# Nanobody designs against a Rheinheimera Panacea domain-containing protein

Target, a Panacea domain-containing protein from Rheinheimera: MYSETRAAQMAAFMLQLHGGRMPYLKLIKLMYLAERKAMALWGESITGDSFVAMTRGPVLSQTYDLIKTGSRYPVEKGWEYYVKDEANHEVSLARAVDDDDFADLSLAETDILENIFSEFGAKDQWQLVDYTHDGNCPEWRDPDGSSLPIRPQDIFIALTNDVNKAAKLTDRYRENLQLKEQKRKIL

Starting nanobody (numbered sequentially, without an antibody scheme): DVQLVESGGGSVQAGGSLRLSCAASGRTSSIALMAWFRQAPGKEREFVVAIERSDGFASYADSVKGRFTISVDNAKDTVYLQMNSLKPEDTAVYYCAANNFLFIIAELFDYWGLGTQVTVSS

Predicted structure:
């Protein structure tokens, strides 16, 4: 279900909007907020990643691992094709990109990325951490030096403040994941 | 409570234009998102477009993208839907909807208008 190619294209999209290089902590926060927005609008994930609460706020779990350790099983035009490590805890575009590089993302998805960058792109990584700590992401809890899972229903509860609406969104989210998995097996 | 009143529906020939309005009244300060849905006879209600009041971010259904434009006047608590290049397939009752949250899933919208008829003749 997790798509490294979609995650890489999202990262590349954010990087190009920021001039090609940024702190990786900023990148993962922008990507988390974009996923959160897709969940708020559609009840769906863009990348299929898991969510984890860390001391410095919520992250996309497998994407964070790609940032920290690289791809264990590289795919064609995956993470390292688009994203490279830099000094000072930064990441950058590994290559010039154009519209053809984002073919796995729909126009609606890139609209979300532009919207998130318009709202948050001027904030530095510590301002983004503060944003996620200051009650704007109630699904996040301080893990007290470890990590805690963030379930999709925790995000929907945070977004709706309504347990019944959150349950319906969670069921829709799970159904969509099952439908995508069935299509992948057939194709 | 929030009340939504649509206006601007009517009949037009294919290729023509119409502009719909939806005025919100009541406890409007909590509304985060306003949307248009439509329902043709014998069909399920379908999403047309939504706009976030805070920053004007709009999400369009593929069938109307490029032809329809939504806008909001927060001072009047009113949204507008400019519908250009209308097709007979656009014929439907158009409903305004509002939500205190950002979801565009019809079953989760808190407030609905009574609808306005749009008829596009070939």
């Amino acid at each position: 279900m997790y798509s490294e190619t979609r995650a890489a294209q999202m990262a590349a999209f954010m990087l190009q909007l920021h001039g090609g290089r940024m702190p990786y902590l900023k990148l993962i926060k922008l990507m988390y907020l974009a996923e959160r927005k897709a969940m708020a609008l559609w009840g769906e994930s863009i990348t299929g990643d898991s969510f984890v609460a860390m001391t410095r706020g919520p992250v996309l779990s497998q994407t964070y691992d790609l940032i920290k350790t690289g791809s264990r099983y590289p795919v064609e035009k995956g993470w390292e094709y688009y994203v490279k490590d830099e000094a000072n805890h930064e990441v950058s575009l590994a290559r010039a990109v154009d519209d053809d590089d984002f073919a796995d993302l729909s126009l609606a998805e890139t609209d979300i990325l532009e919207n998130i960058f318009s709202e948050f792109g001027a904030k530095d990584q510590w301002q983004l951490v503060d944003y996620t700590h200051d009650g704007n992401c109630p699904e996040w809890r301080d893990p007290d030096g470890s990590s805690l899972p963030i379930r999709p229903q925790d995000i929907f509860i945070a977004l709706t403040n309504d347990v019944n609406k959150a349950a319906k969104l969670t069921d829709r989210y799970r159904e969509n994941l099952q439908l995508k998995e069935q299509k992948r097996k057939i194709l | 409570d929030v009340q939504l009143v649509e206006s601007g529906g009517g009949s037009v020939q294919a290729g023509g234009s119409l502009r719909l309005s939806c005025a919100a009244s009541g406890r409007t300060s909590s509304i985060a998102l306003m949307a248009w849905f439509r329902q043709a006879p014998g069909k399920e209600r379908e999403f047309v477009v939504a706009i976030e009041r805070s920053d004007g971010f709009a999400s369009y259904a593929d069938s109307v993208k490029g032809r329809f434009t939504i806008s909001v006047d927060n001072a009047k608590d009113t949204v507008y839907l400019q519908m250009n290049s209308l097709k007979p397939e656009d014929t439907a009752v158009y409903y305004c909807a509002a939500n205190n949250f950002l979801f565009i899933i019809a079953e989760l919208f808190d407030y609905w208008g009574l609808g306005t008829q749009v008829t596009v003749s070939s």

All structures and binding effects described here were inferred by computation, and none was observed experimentally.

Design 1. Predicted binding by the L33Y/F103Y/I104K variant trailed far behind that of the starting nanobody, which remained the working design. In CDR3, Phe103 had packed against target Ala40, Leu159, Thr160 and Leu169, and Ile104 against target Leu41 and Trp42, each also making a backbone hydrogen bond. Leu33 in CDR1 had only grazed target Leu41. Adding a hydroxyl and a charge to this largely nonpolar patch may have been costly, but the variant had no reliable pose to show it.

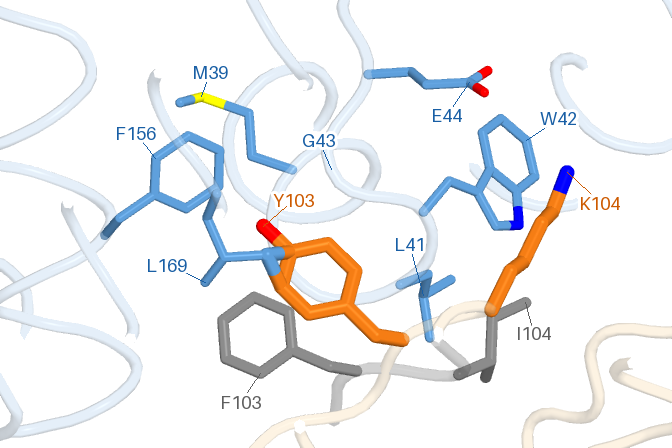
F103Y and I104K near target Leu41, Trp42 and Leu169, with old side chains in gray, new ones in orange and target residues in blue. In every panel, a dashed line is a polar contact in that particular model; the description keeps to bonds found in a majority of the models.

Design 2. With L102E, the binder was expected to bind the target less readily. Leu102 in CDR3 had made slight contact with target Lys37, Ala40 and Leu41. Glutamate could in principle pair with the lysine, but no dependable pose emerged, and the old contacts did not explain the decline.

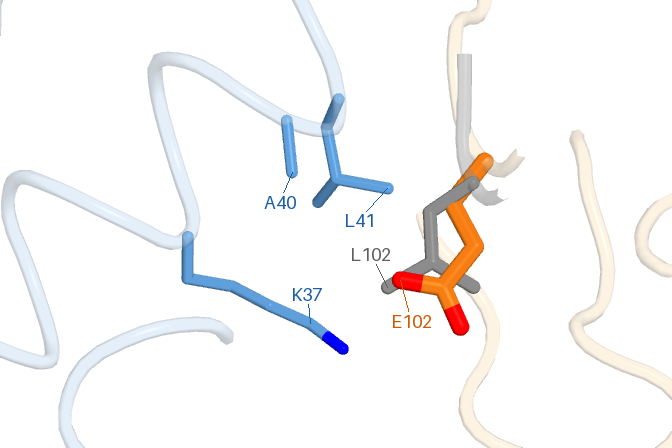
L102E beside target Lys37, Ala40 and Leu41.

Design 3. In the S59G/F103A/I104L/I105S variant, the modelled interaction was greatly weakened. Ser59 in CDR2 had just brushed target Leu41, while the three CDR3 residues had covered a surface extending from target Ala40 to Arg172, which Ile105 lay against. Shrinking positions 103 and 105 together may have removed too much packing, though the complex could not be placed with confidence and no edit was isolated.

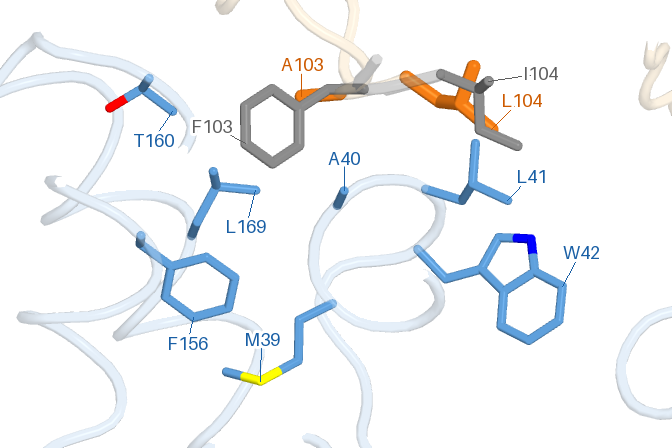
F103A and I104L near target Ala40, Leu41, Trp42 and Leu169.

Design 4. Computed binding by the L102Y variant fell well short of that of the working design. The model found no convincing pose. Since Leu102 had contributed little contact, the ring may have been hard to accommodate beside target Lys37, Ala40 and Leu41.

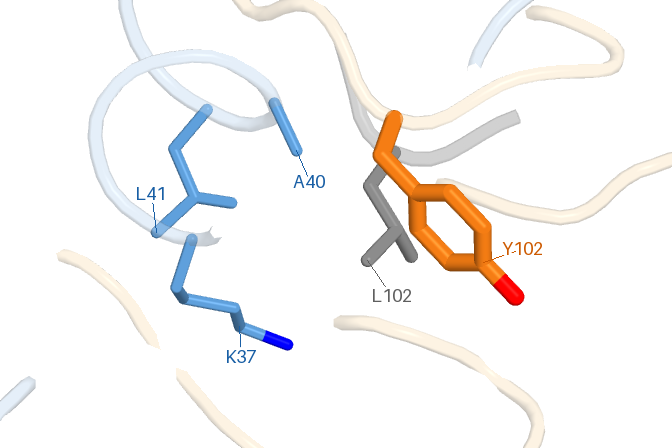
L102Y beside target Lys37, Ala40 and Leu41.

Design 5. Carrying E52Q/S59W/I104M, the binder was predicted to bind less readily. Glu52 in CDR2 had formed a salt bridge with target Lys37, which neutral glutamine cannot do. The variant also put a large ring at the lightly engaged position 59 and a more flexible chain at 104. Losing the charge pair was a plausible cause, but the pose was too uncertain to confirm it.

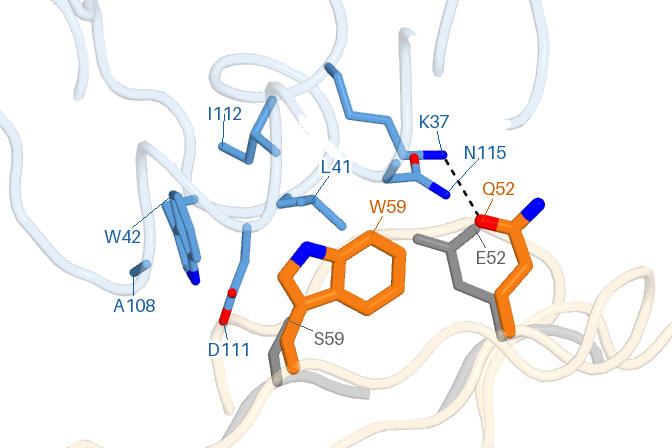
S59W and E52Q near target Lys37, Leu41, Asp111 and Asn115.

Design 6. In the F57W/L102E/F103T variant, the predicted interaction was greatly strengthened, and this became the working design. In CDR2, Trp57 kept the phenylalanine's packing on target Lys37, Asp111 and Asn115, and its larger ring touched Leu41 in place of Ile112. Thr103 gave up broad nonpolar packing and hydrogen-bonded to the backbone of target Ala40 and Leu41, a role suited to a small polar residue. Glu102 only skimmed those two residues.

Elsewhere in CDR3, Asn99 and Asn100 gained hydrogen bonds to target Lys165, and Phe101 reached target Leu169, suggesting that the loop had resettled. L102E had been unfavorable alone, so the gain probably depended on one or both of its companions.

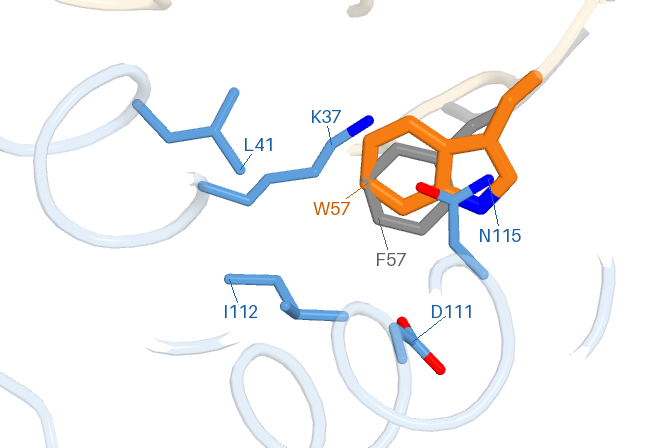
F57W among target Lys37, Leu41, Asp111, Ile112 and Asn115.

Design 7. Predicted binding by the W57F/N99D/E102S/I105S variant lagged far behind that of the working design. The edits shrank the ring at 57, charged a hydrogen-bond partner of target Lys165, shortened residue 102 and removed the Ile105 side chain that had rested on target Trp42 and Arg172. With no trustworthy pose, their effects could not be separated, although I105S had also accompanied the decline in design 3.

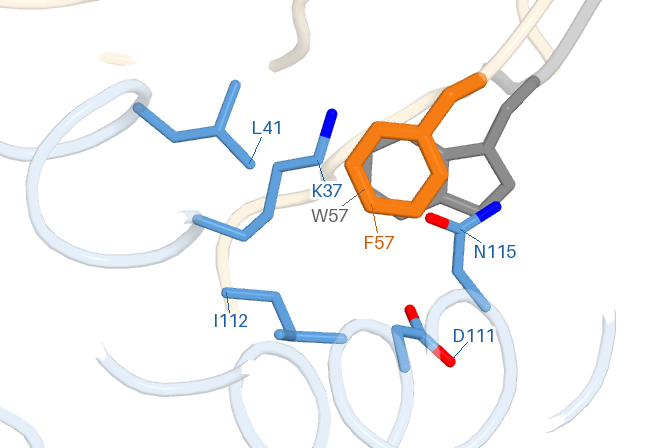
W57F near target Lys37, Leu41, Asp111 and Asn115.

Design 8. With A32G/I104Q/L108F, the binder was computed to bind much less readily, and its placement was uncertain. Ala32 in CDR1 had made no lasting target contact. Ile104 had lain against target Leu41 and Trp42, and Leu108 in CDR3 against target Lys165, Lys168 and Leu169. Glycine may have loosened CDR1, but the contacts did not identify a cause.

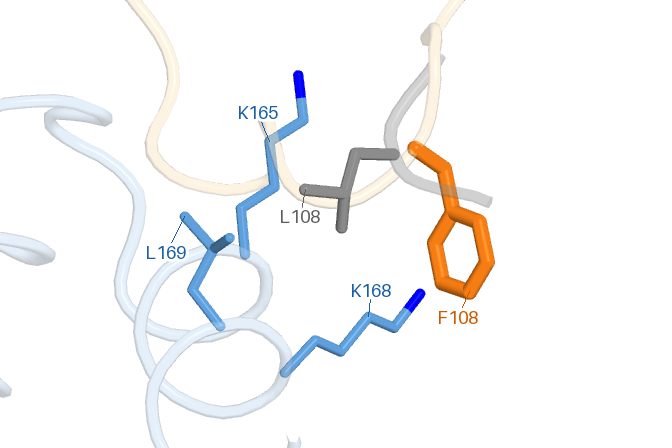
L108F near target Lys165, Lys168 and Leu169, with the variant overlaid on the earlier design's pose.

Design 9. In the F101H variant, the modelled interaction was much weaker. Phe101 in CDR3 had packed against target Thr160, Lys165 and Leu169, and the histidine variant yielded no reliable pose. This lone edit suggested that a smaller, more polar ring was a poor substitute on that surface.

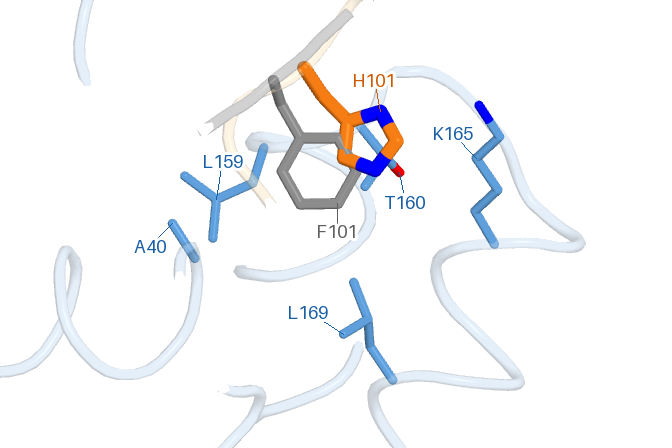
F101H near target Leu159, Thr160, Lys165 and Leu169.

Design 10. Expected binding by the F101D/I104Q/L108F variant was far below that of the working design, with no settled pose. Aspartate offered a possible partner for target Lys165 but removed the ring at 101 altogether. That fitted the reading of design 9, although the edits at 104 and 108 could also have contributed.

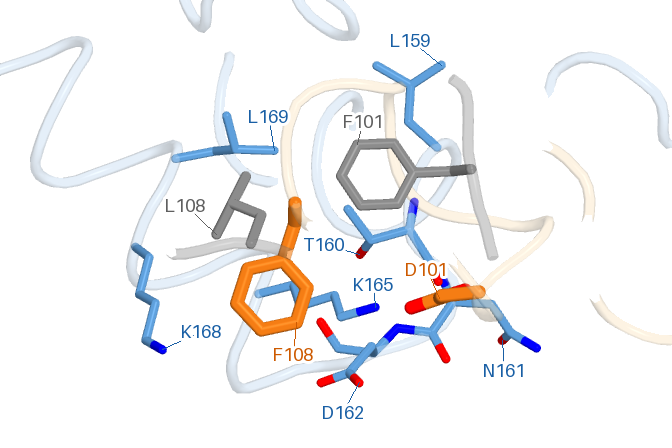
L108F and F101D near target Thr160, Lys165, Lys168 and Leu169, with the variant overlaid on the earlier design's pose.

Design 11. Given I104T/I105Y/L108F, the binder was predicted to bind far less readily. All three original side chains had provided aliphatic packing, and Ile105 had sat against target Trp42 and Arg172. Tyrosine may have fitted that spot poorly, but no credible pose was available to distinguish the edits.

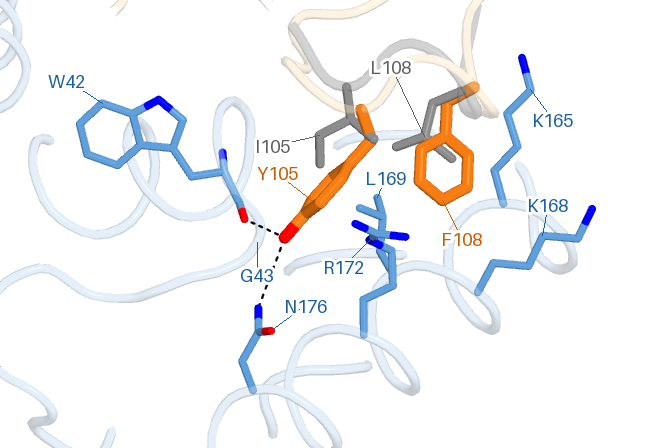
I105Y and L108F near target Trp42, Lys168, Leu169 and Arg172.

Design 12. In the D55A/N100Y/L108E variant, the computed interaction was greatly weakened and the pose was unresolved. Alanine removed a CDR2 charge that had sat close to the like-charged target Glu119. However, tyrosine replaced Asn100, which had hydrogen-bonded to target Lys165 and the Thr160 backbone, and glutamate replaced the nonpolar Leu108. Those losses may have outweighed any electrostatic benefit.

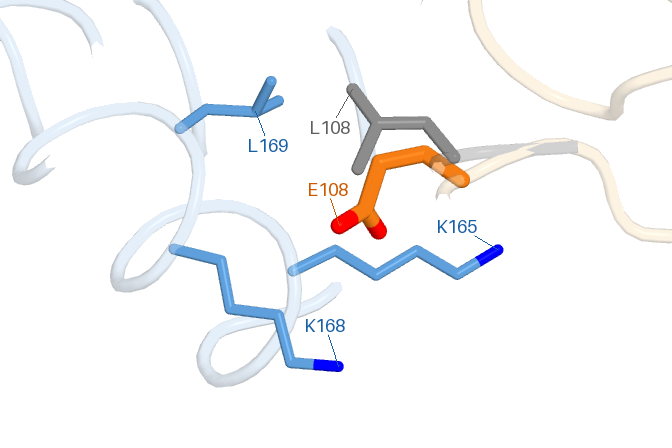
L108E beside target Lys165, Lys168 and Leu169.

Design 13. Predicted binding by the R53L/D55N/I104Q/L108F variant surpassed that of the working design, which it replaced. Asn55 lightly touched target Glu119 without aspartate's like charge. Gln104 kept the backbone hydrogen bond to target Leu41 and the packing on Leu41 and Trp42, and added a hydrogen bond to Trp42. Phe108 covered the same target residues as leucine had, while CDR2 position 53 made no steady contact before or after. Binder Glu102 gained a salt bridge with target Lys37, whereas Trp57 lost target Asp111 and Asn99 lost its bond to target Lys165.

I104Q/L108F had also appeared in designs 8 and 10, so its effect seemed to depend on the accompanying edits. Relief of repulsion at 55 may have helped here, but it was not tested alone.

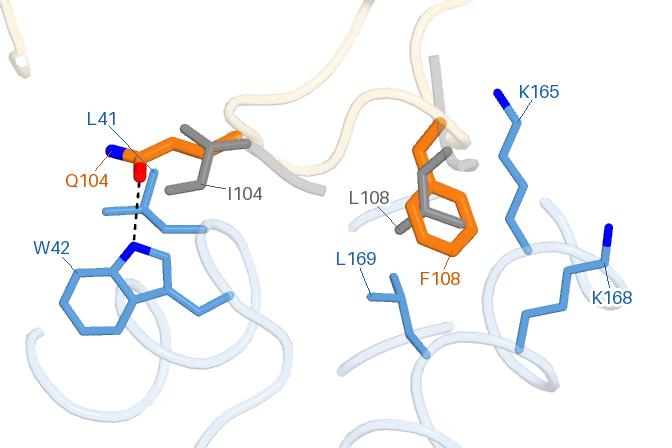
L108F and I104Q with target Leu41, Trp42, Lys165, Lys168 and Leu169.

Design 14. With I105R, the binder was expected to bind much less readily, and it could not be positioned reliably. Ile105 had packed against target Trp42 and Arg172, so the edit probably both spoiled that fit and brought two positive charges together. Serine and tyrosine here had also appeared only in poorer designs, consistent with a preference for a compact hydrophobic residue.

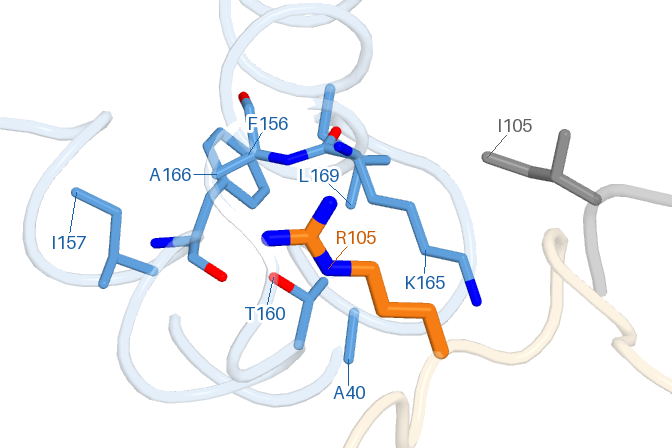
I105R with target Phe156, Thr160, Lys165 and Leu169, the variant overlaid on the earlier design's pose.

Design 15. In the F109I variant, the predicted interaction was strengthened, and the edit was kept. Neither side chain at this CDR3 position touched the target consistently, and binder Phe101 lost its packing on target Leu169. The contacts did not explain the gain, which may have reflected a change in loop shape.

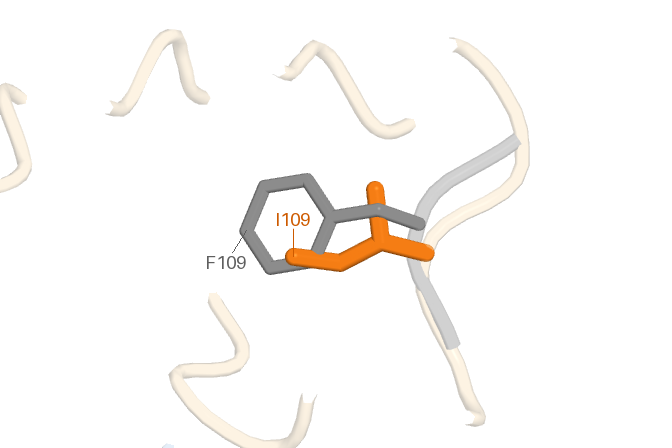
F109I, with no target residue close enough to be drawn.

Design 15 was the best overall. It carried R53L/D55N/F57W/L102E/F103T/I104Q/L108F/F109I, had a confidently modelled interface and was predicted to bind far better than the starting nanobody.

Final sequence: DVQLVESGGGSVQAGGSLRLSCAASGRTSSIALMAWFRQAPGKEREFVVAIELSNGWASYADSVKGRFTISVDNAKDTVYLQMNSLKPEDTAVYYCAANNFETQIAEFIDYWGLGTQVTVSS

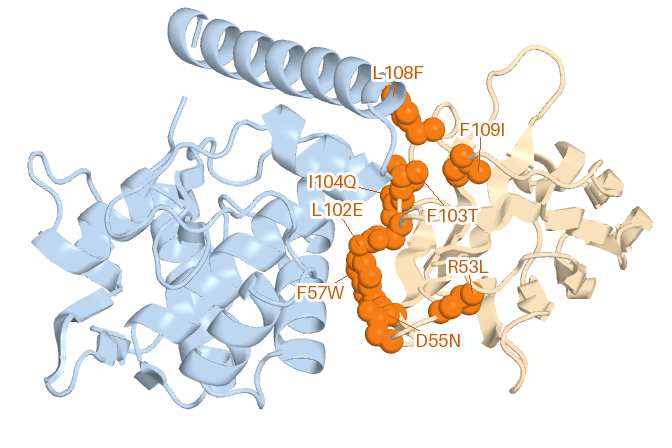
The final complex, with the target in pale blue, the binder in pale orange and side chains that differ from the start as orange spheres.

The predictions favored a binder whose CDR3 combined hydrogen bonds with nonpolar packing. Thr103 and Gln104 bonded to the target backbone at Ala40 and Leu41, and Gln104 also bonded to Trp42. The preferred packing residues were Phe101 on target Leu159 and Thr160, Ile105 on Trp42 and Arg172, and Phe108 on Lys165, Lys168 and Leu169. In CDR2, Trp57 covered target Lys37 and Asn115, and neutral Asn55 hydrogen-bonded to Glu119. Salt bridges joined binder Glu52 and Glu102 to target Lys37, Glu107 to Arg172, Asp110 to Lys165, and framework Lys65 to Asp111, though the last three were never edited.

The clearest things to avoid, according to the predictions, were a polar residue at binder position 101, a positive charge at 105 and tyrosine at 102, while isoleucine was preferred to phenylalanine at 109. Most other preferences came from combined edits and were less certain, and Glu102, Gln104 and Phe108 were favored only in particular combinations.